Biochemist: Which surface does this 64-residue minibinder cover on its target, a bacterial anti-sigma factor antagonist?

The target sequence is: MSLKVNVEEKSGDVFVFTMAGSIDSDTYKILDDKVMPILDAGAKVAIFDMGGVEYISSMGLNTIFKVQRSLDKTNGTFMMTNIQPQVKKVFDIVKALPSMKVFETIEEVDAYLYKIQQDELEKGNRPL

The starting binder is: SFKAKLQAIKGKLEVLRAKGNADVKKAATLNIEMVDQNISLEDPDAVDREQGRLEKTLELYKNQ

In silico complex, binder last:
């Protein structure tokens, strides 16, 4: 199985990672190597577009949890969208969904981004 | 210790895997794999998060 991860910078601190294939023991490092340097450089928001992800293993789940923890440590935001039904069931089996920001569509993600950007401006912080 | 807590949770998951229905066996197997992958975690926050998720998982599946 293979995995492709494309990254798009929406703004200086906001990144969208679009994935296609499988996130498993053979491919999780592709995801880790693409995402973690961007988070280590200070990214505030990471959005995973999971629309092309057809399979996820335990190793894939742990990689996603690592990403979530990294962003939480820096008071960043981790979001997922477009999760295929069979993959969403795996997240449900491990009871991960309640602690995650998961959206049905990219439009919902954009609405949430707008909200957190407005909240930062009201606190006097740099906009995202 | 962090490892001891995860090892204790793994033992409970193994009981669920042995006694549970097909759905519970699948869930226990997946969570055991995740414990094994996380047994060497030294980050207290990472361990606390996994412990909390796993304890919630145990509670929900014990009633099935």
């Amino acid at each position: 199985m293979s995995l492709k991860v494309n990254v798009e910078e929406k703004s200086g601190d906001v990144f969208v990672f679009t994935m296609a294939g499988s996130i498993d023991s053979d491919t999780y490092k592709i995801l880790d190597d693409k995402v973690m340097p961007i988070l280590d450089a200070g990214a505030k928001v990471a959005i995973f577009d999971m629309g092309g992800v057809e399979y996820i293993s335990s190793m894939g789940l742990n990689t996603i949890f690592k990403v979530q923890r990294s962003l939480d440590k820096t008071n960043g935001t981790f979001m997922m969208t477009n999760i295929q039904p069979q993959v969403k069931k795996v997240f449900d089996i491990v009871k991960a969904l309640p602690s995650m920001k998961v959206f049905e569509t990219i439009e919902e993600v954009d609405a949430y981004l707008y909200k957190i950007q407005q909240d930062e401006l009201e606190k006097g912080n740099r906009p995202l | 210790s962090f490892k001891a807590k995860l090892q204790a949770i793994k033992g409970k998951l193994e009981v669920l895997r042995a006694k549970g229905n097909a759905d519970v066996k699948k869930a226990a197997t997946l969570n055991i794999e995740m414990v094994d992958q996380n047994i060497s975690l030294e980050d207290p926050d990472a361990v606390d998060r996994e412990q909390g998720r796993l304890e919630k998982t145990l509670e929900l599946y014990k009633n099935q």

Structural biologist: It covers a mostly helical patch, where the target's hydrophobic L61, F65, I93 and V94 lie alongside polar S58 and N62 and positively charged R69, K73 and K95. The binder meets it mainly with its second and third helices. All structures and binding outcomes here come from computation, not measurement. Each design is compared with the reference, the best design so far, which is initially the starting binder.

Biochemist: What does E to Q at position 50, in the binder's third helix, do?

Structural biologist: The design ranks far worse. E50 only grazes the target's N62 and F65, yet with Q50 the binder cannot be placed reliably. Glutamine keeps the size and removes the charge, so charge may matter, though such faint contacts do not show why.

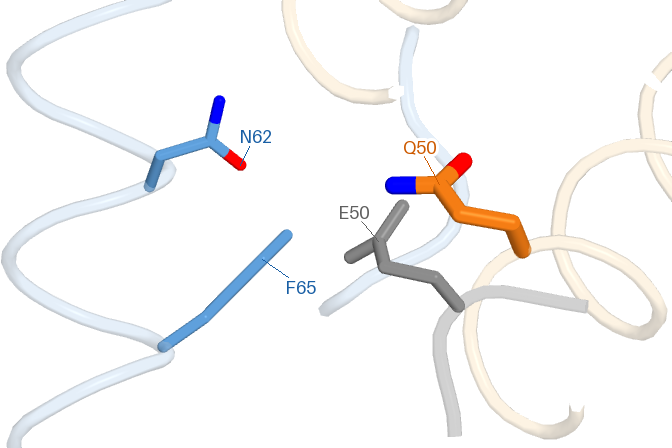
E to Q at position 50, overlaid on the earlier pose, with the old side chain gray, the new one orange, and target N62 and F65 blue. Dashes in these pictures mark polar contacts in a single prediction; the text follows the consensus of the predictions, so the two can differ.

Biochemist: And E to V at position 50?

Structural biologist: Predicted affinity is again far lower, and the binding arrangement is uncertain. Valine is hydrophobic and less suited to helices, but like glutamine it removes a negative charge, which may help near this positively charged surface.

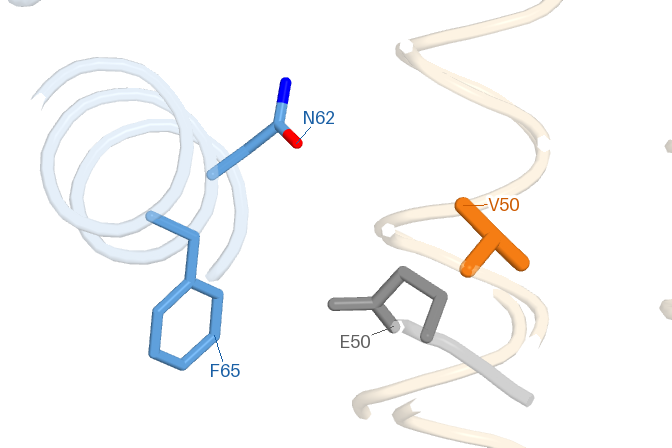
E to V at position 50, with target N62 and F65.

Biochemist: What about Q to L at position 37, in the second helix?

Structural biologist: It underperforms badly in silico. Q37 hydrogen-bonds to the target's S58 and N62 and rests against S58 and M59. Leucine's side chain cannot form those bonds, which may be why no dependable complex emerges.

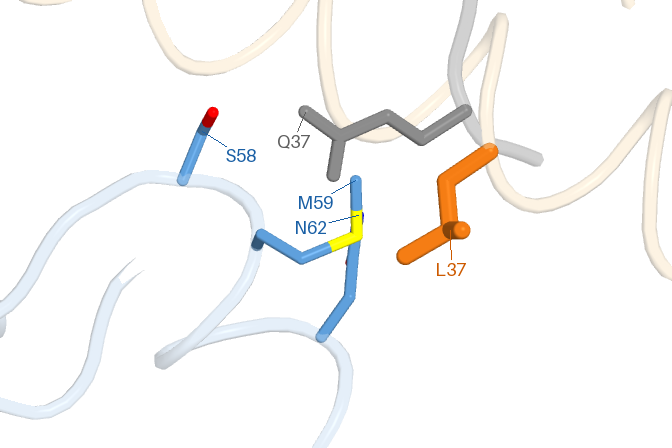
Q to L at position 37, overlaid on the earlier pose, with target S58, M59 and N62.

Biochemist: How does L to Q at position 60, in the third helix, fare?

Structural biologist: It ranks about the same, so the reference stays. Both side chains lie against the target's K95. Elsewhere, binder D45 gains a salt bridge to target K73, while binder R49 loses its bridge to D72 and binder M34 loses touch with V94. These changes may offset one another.

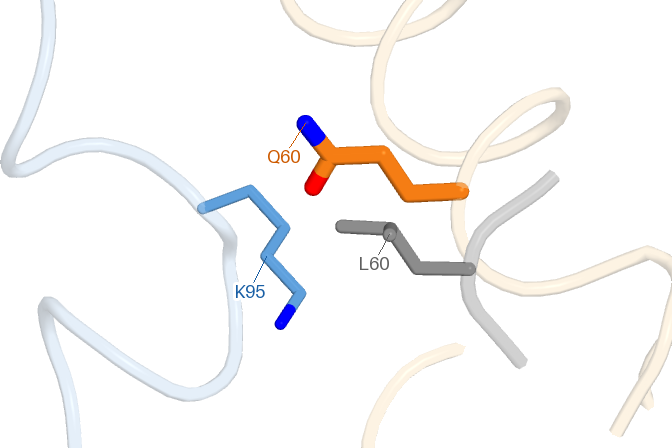
L to Q at position 60, with target K95.

Biochemist: What follows from R to K at position 53, in the same helix?

Structural biologist: Predicted affinity is much lower. R53 leans on the target's F65 and hydrogen-bonds to the backbone of V94. K53 instead bonds to the backbone of target K95 and L97 and touches L97 and P98. The binder shifts, its L30 and M34 leave target S58, and its D43 loses a salt bridge to K73. Keeping the positive charge is apparently not enough.

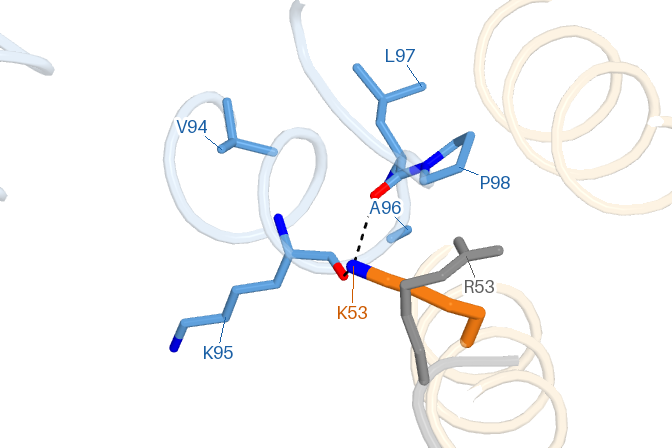
R to K at position 53, with the old binder overlaid on the new pose beside target V94 through P98.

Biochemist: And K to I at position 26, in the second helix?

Structural biologist: That design ranks far worse. K26 only brushes the target's I93, and with isoleucine the binder has no trustworthy placement. The contacts do not explain this loss.

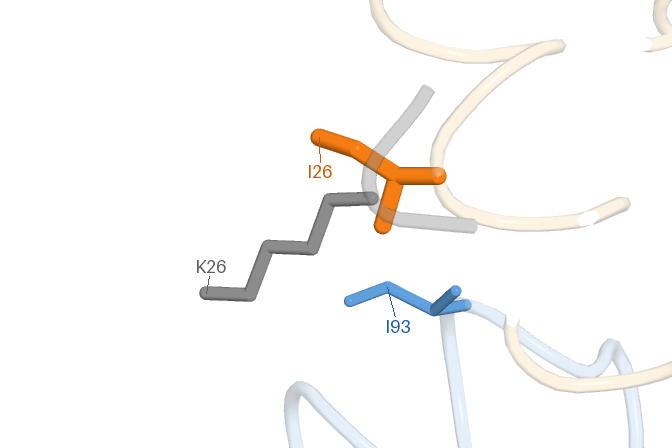
K to I at position 26, with target I93.

Biochemist: What does Y to S at position 61, in the third helix, do?

Structural biologist: It outperforms the reference in silico and replaces it. Y61 hydrogen-bonds to the backbone of target I93 and lies against K95, whereas S61 makes no lasting contact. Elsewhere, binder L30 gains contact with target I93, E33 with S58, and D45 forms a salt bridge to K73. Binder L30 and Q37 stop pressing against S58, and M34 against V94. Removing the bulky ring may let the helices settle more favorably.

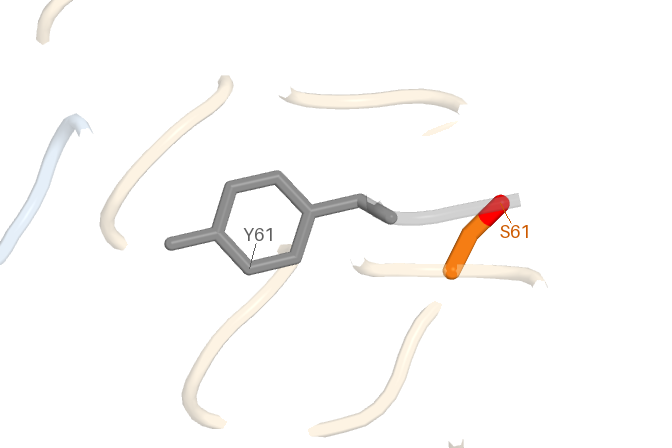
Y to S at position 61, with the old binder overlaid on the new pose and no target residue near enough to draw.

Biochemist: With S61 carried forward, what about R to Q at position 53?

Structural biologist: Predicted affinity is higher, making this the new reference. Q53 keeps arginine's contact with target F65 and restores the hydrogen bond to the V94 backbone, which R53 no longer makes in the S61 design. The shorter, neutral amide seems to fit this spot, whereas lysine, in the starting binder, reaches for other backbone groups.

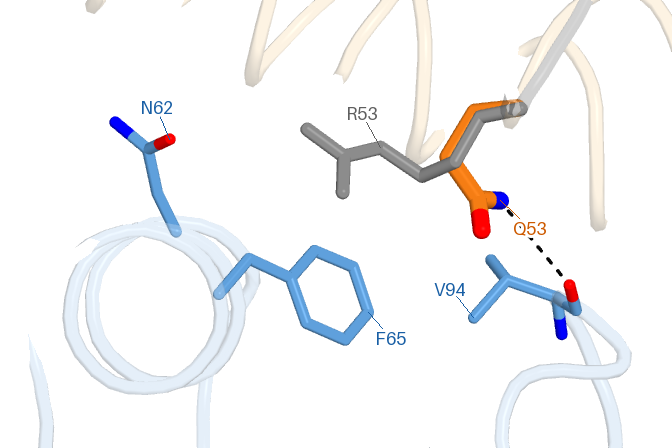
R to Q at position 53, with target N62, F65 and V94.

Biochemist: The reference now carries S61 and Q53. How does R to H at position 49, in the third helix, compare?

Structural biologist: It ranks about level and is not kept. R49 lies along the target's F65, K66 and R69, while histidine retains only F65. Binder D43 replaces D48 as the salt-bridge partner of R69, binder K56 gains a hydrogen bond to the K95 backbone, and Q53 loses its contact with F65. Gains and losses plausibly balance.

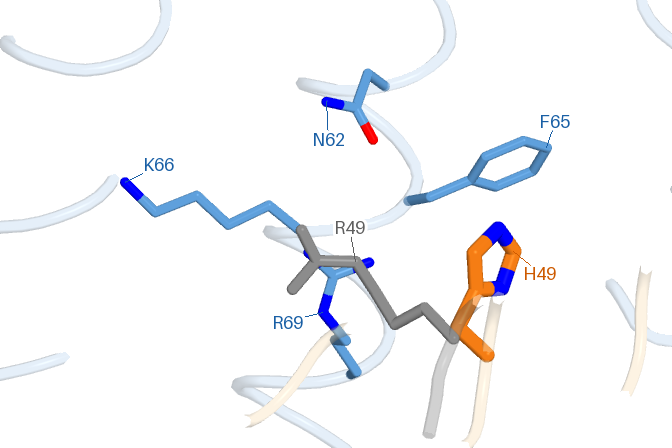
R to H at position 49, with target N62, F65, K66 and R69.

Biochemist: And E to R at position 33, in the second helix?

Structural biologist: This substitution underperforms heavily in silico. E33 sits against the target's S58 and hydrogen-bonds to it, while R33 leaves the complex poorly defined. A long, positive side chain is probably a poor replacement for a carboxylate that can accept a bond from serine.

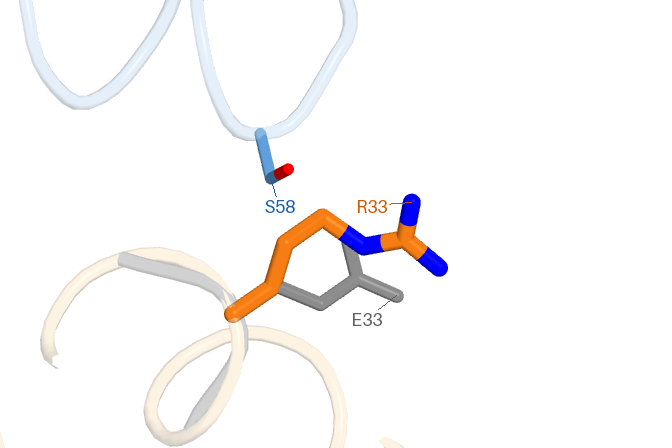
E to R at position 33, overlaid on the earlier pose, with target S58.

Biochemist: What happens with L to M at position 41, also in the second helix?

Structural biologist: Predicted affinity is far lower. L41 lightly touches the target's Y28 and N62, and M41 skims only N62. That small difference does not account for so large a drop.

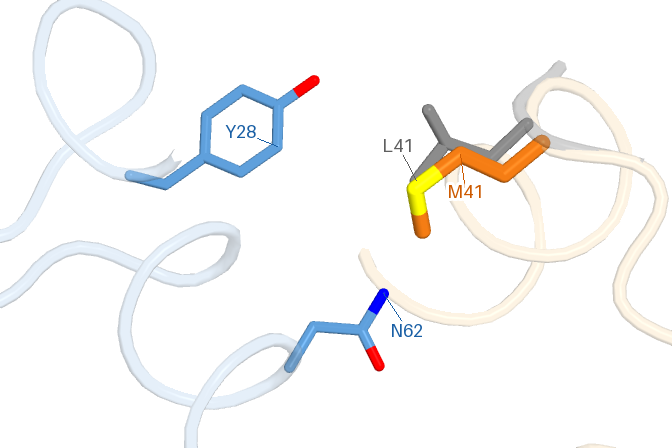
L to M at position 41, with target Y28 and N62.

Biochemist: How about R to Q at position 49?

Structural biologist: Predicted affinity is essentially unchanged, and the reference stands. Q49 gives up target K66 but stays against F65 and R69, adding a hydrogen bond to R69. The surrounding contacts rearrange just as they do with histidine.

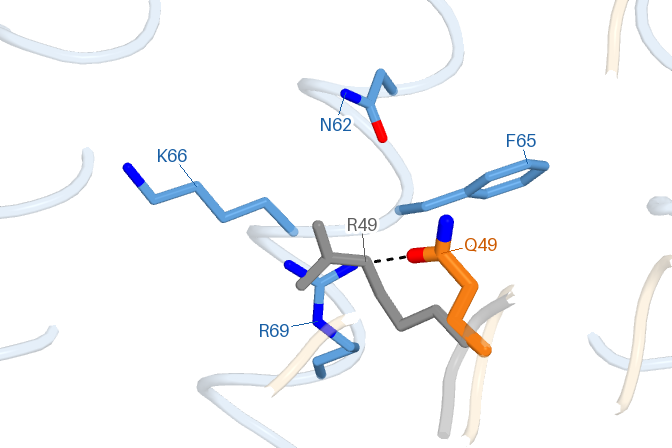
R to Q at position 49, with target N62, F65, K66 and R69.

Biochemist: And E to D at position 33?

Structural biologist: The design roughly ties with the reference in silico, so E33 stays. The shorter aspartate loses the hydrogen bond to target S58 and scarcely reaches it. Taken with the arginine result, this suggests that negative charge or modest size matters more than that bond.

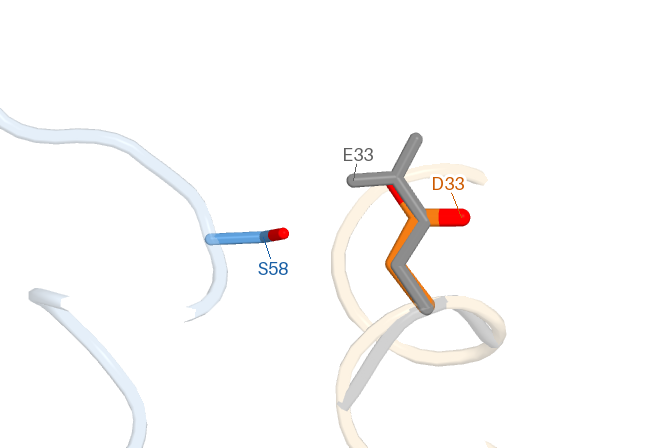
E to D at position 33, with target S58.

Biochemist: What does R to W at position 49 give?

Structural biologist: It ranks about the same and is not carried forward. Tryptophan covers the target's F65 and R69 and exchanges K66 for Q68, with the same changes nearby as histidine and glutamine. All these side chains touch F65, which may be most of what the position needs.

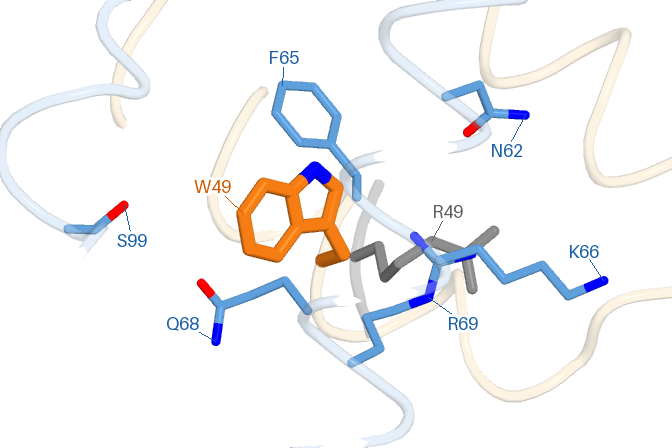
R to W at position 49, with target residues including F65, K66, Q68 and R69.

Biochemist: What about Q to L at position 37, now alongside S61 and Q53?

Structural biologist: It ranks far worse here too. In this reference Q37 hydrogen-bonds to target S58 and rests on M59. With leucine the binder again finds no convincing placement, suggesting that the polar amide matters in both backgrounds.

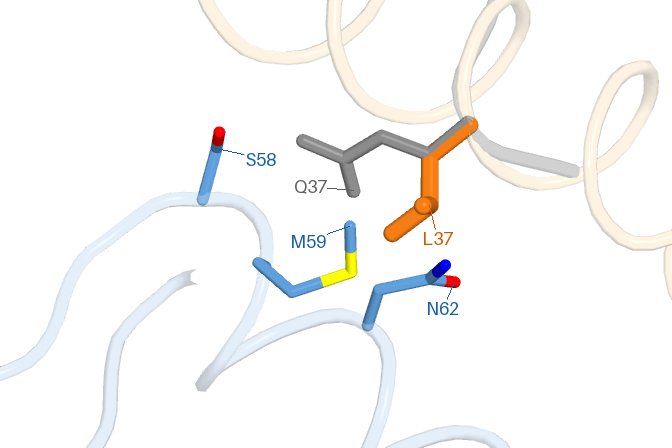
Q to L at position 37, overlaid on the earlier pose, with target S58, M59 and N62.

Biochemist: And Q to V at position 37?

Structural biologist: Predicted affinity is much lower, with no reliable binding geometry. Valine offers no side-chain hydrogen bond to target S58, and its short, branched shape may also fall short of M59.

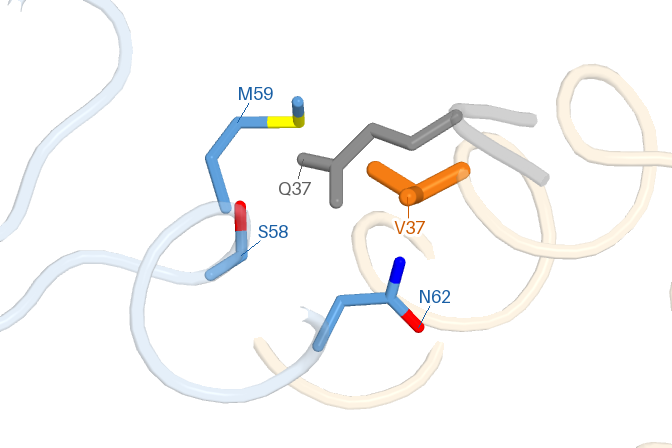
Q to V at position 37, with target S58, M59 and N62.

Biochemist: How does L to Q at position 60 fare in the current reference?

Structural biologist: It ranks worse, although the same substitution is neutral in the starting binder. Both residues still touch target K95, so the contacts leave the difference unexplained. A substitution's effect can evidently depend on the rest of the binder.

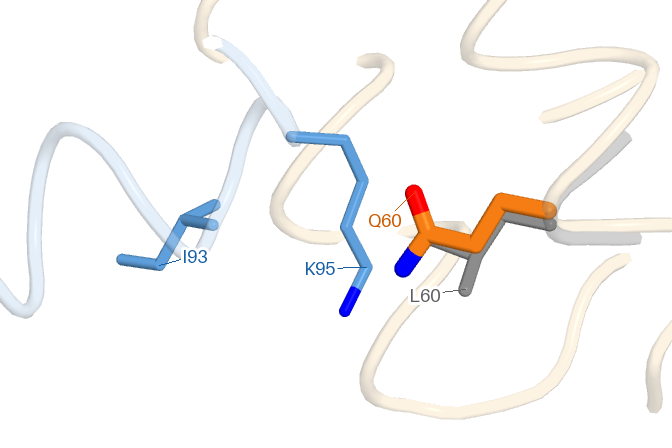
L to Q at position 60, with target I93 and K95.

Biochemist: What happens with Q to R at position 37?

Structural biologist: The design underperforms by a wide margin in silico. The binder adopts a different pose, in which R37 has no stable contact with target S58, M59 or anything else on that surface. Arginine can donate hydrogen bonds, so polarity alone seems insufficient, and its length or charge may interfere.

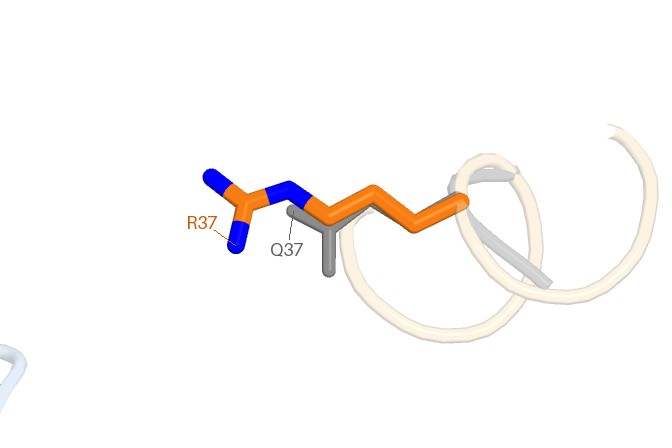
Q to R at position 37, with the old binder overlaid on the new pose and no target residue near enough to draw.

Biochemist: And Q to W at position 37?

Structural biologist: It ranks far worse. Tryptophan presses against the target's S58 and L61 but loses the hydrogen bond to S58 and the contact with M59. A large ring apparently cannot replace glutamine's combination of reach and polarity.

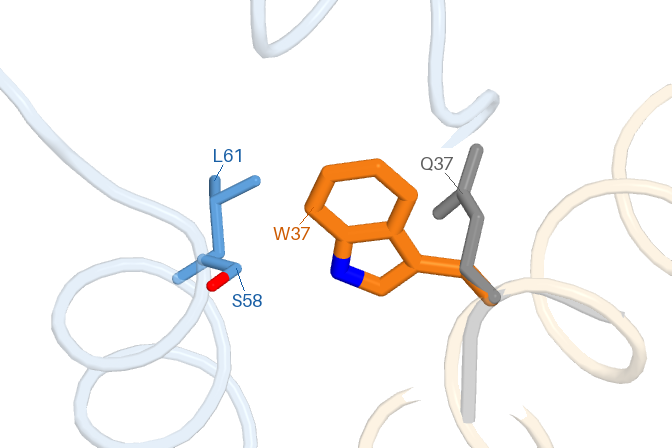
Q to W at position 37, with the old binder overlaid on the new pose beside target S58 and L61.

Biochemist: Which design ranks best overall?

Structural biologist: The one combining Y to S at position 61 with R to Q at position 53. It ranks far better than the starting binder, and its interface is predicted with confidence.

Its sequence is: SFKAKLQAIKGKLEVLRAKGNADVKKAATLNIEMVDQNISLEDPDAVDREQGQLEKTLELSKNQ

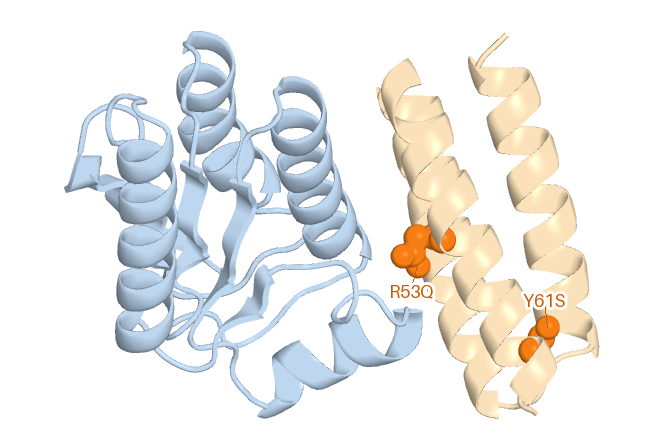
The whole final complex, with the target pale blue, the binder pale orange, and the changed side chains Q53 and S61 as orange spheres.

Biochemist: What does this target want from a binder, then?

Structural biologist: The predictions favor hydrophobic contacts bordered by well-fitted polar groups. On the binder's second helix, A27 and L30 cover target I93, L30 also meets V94, and M34 lies across S58, L61, N62 and F65, while N38 hydrogen-bonds to N62. On the third, D45 and D48 pair with target K73 and R69, and K56 bonds to S99. None of these binder positions is varied, so their roles rest on the modelled structure alone.

Among the varied positions, the predictions favor glutamine at 37 for target S58 and M59, glutamine at 53 for F65 and the V94 backbone, an acidic residue at 33, leucine at 60 against K95, and small serine over tyrosine at 61. Position 49 accepts several side chains that reach F65.

They disfavor hydrophobic residues or arginine at 37, arginine at 33 and lysine at 53. They also favor keeping the binder's K26, L41 and E50, which hardly touch the target, yet where every substitution tried sharply lowers predicted affinity.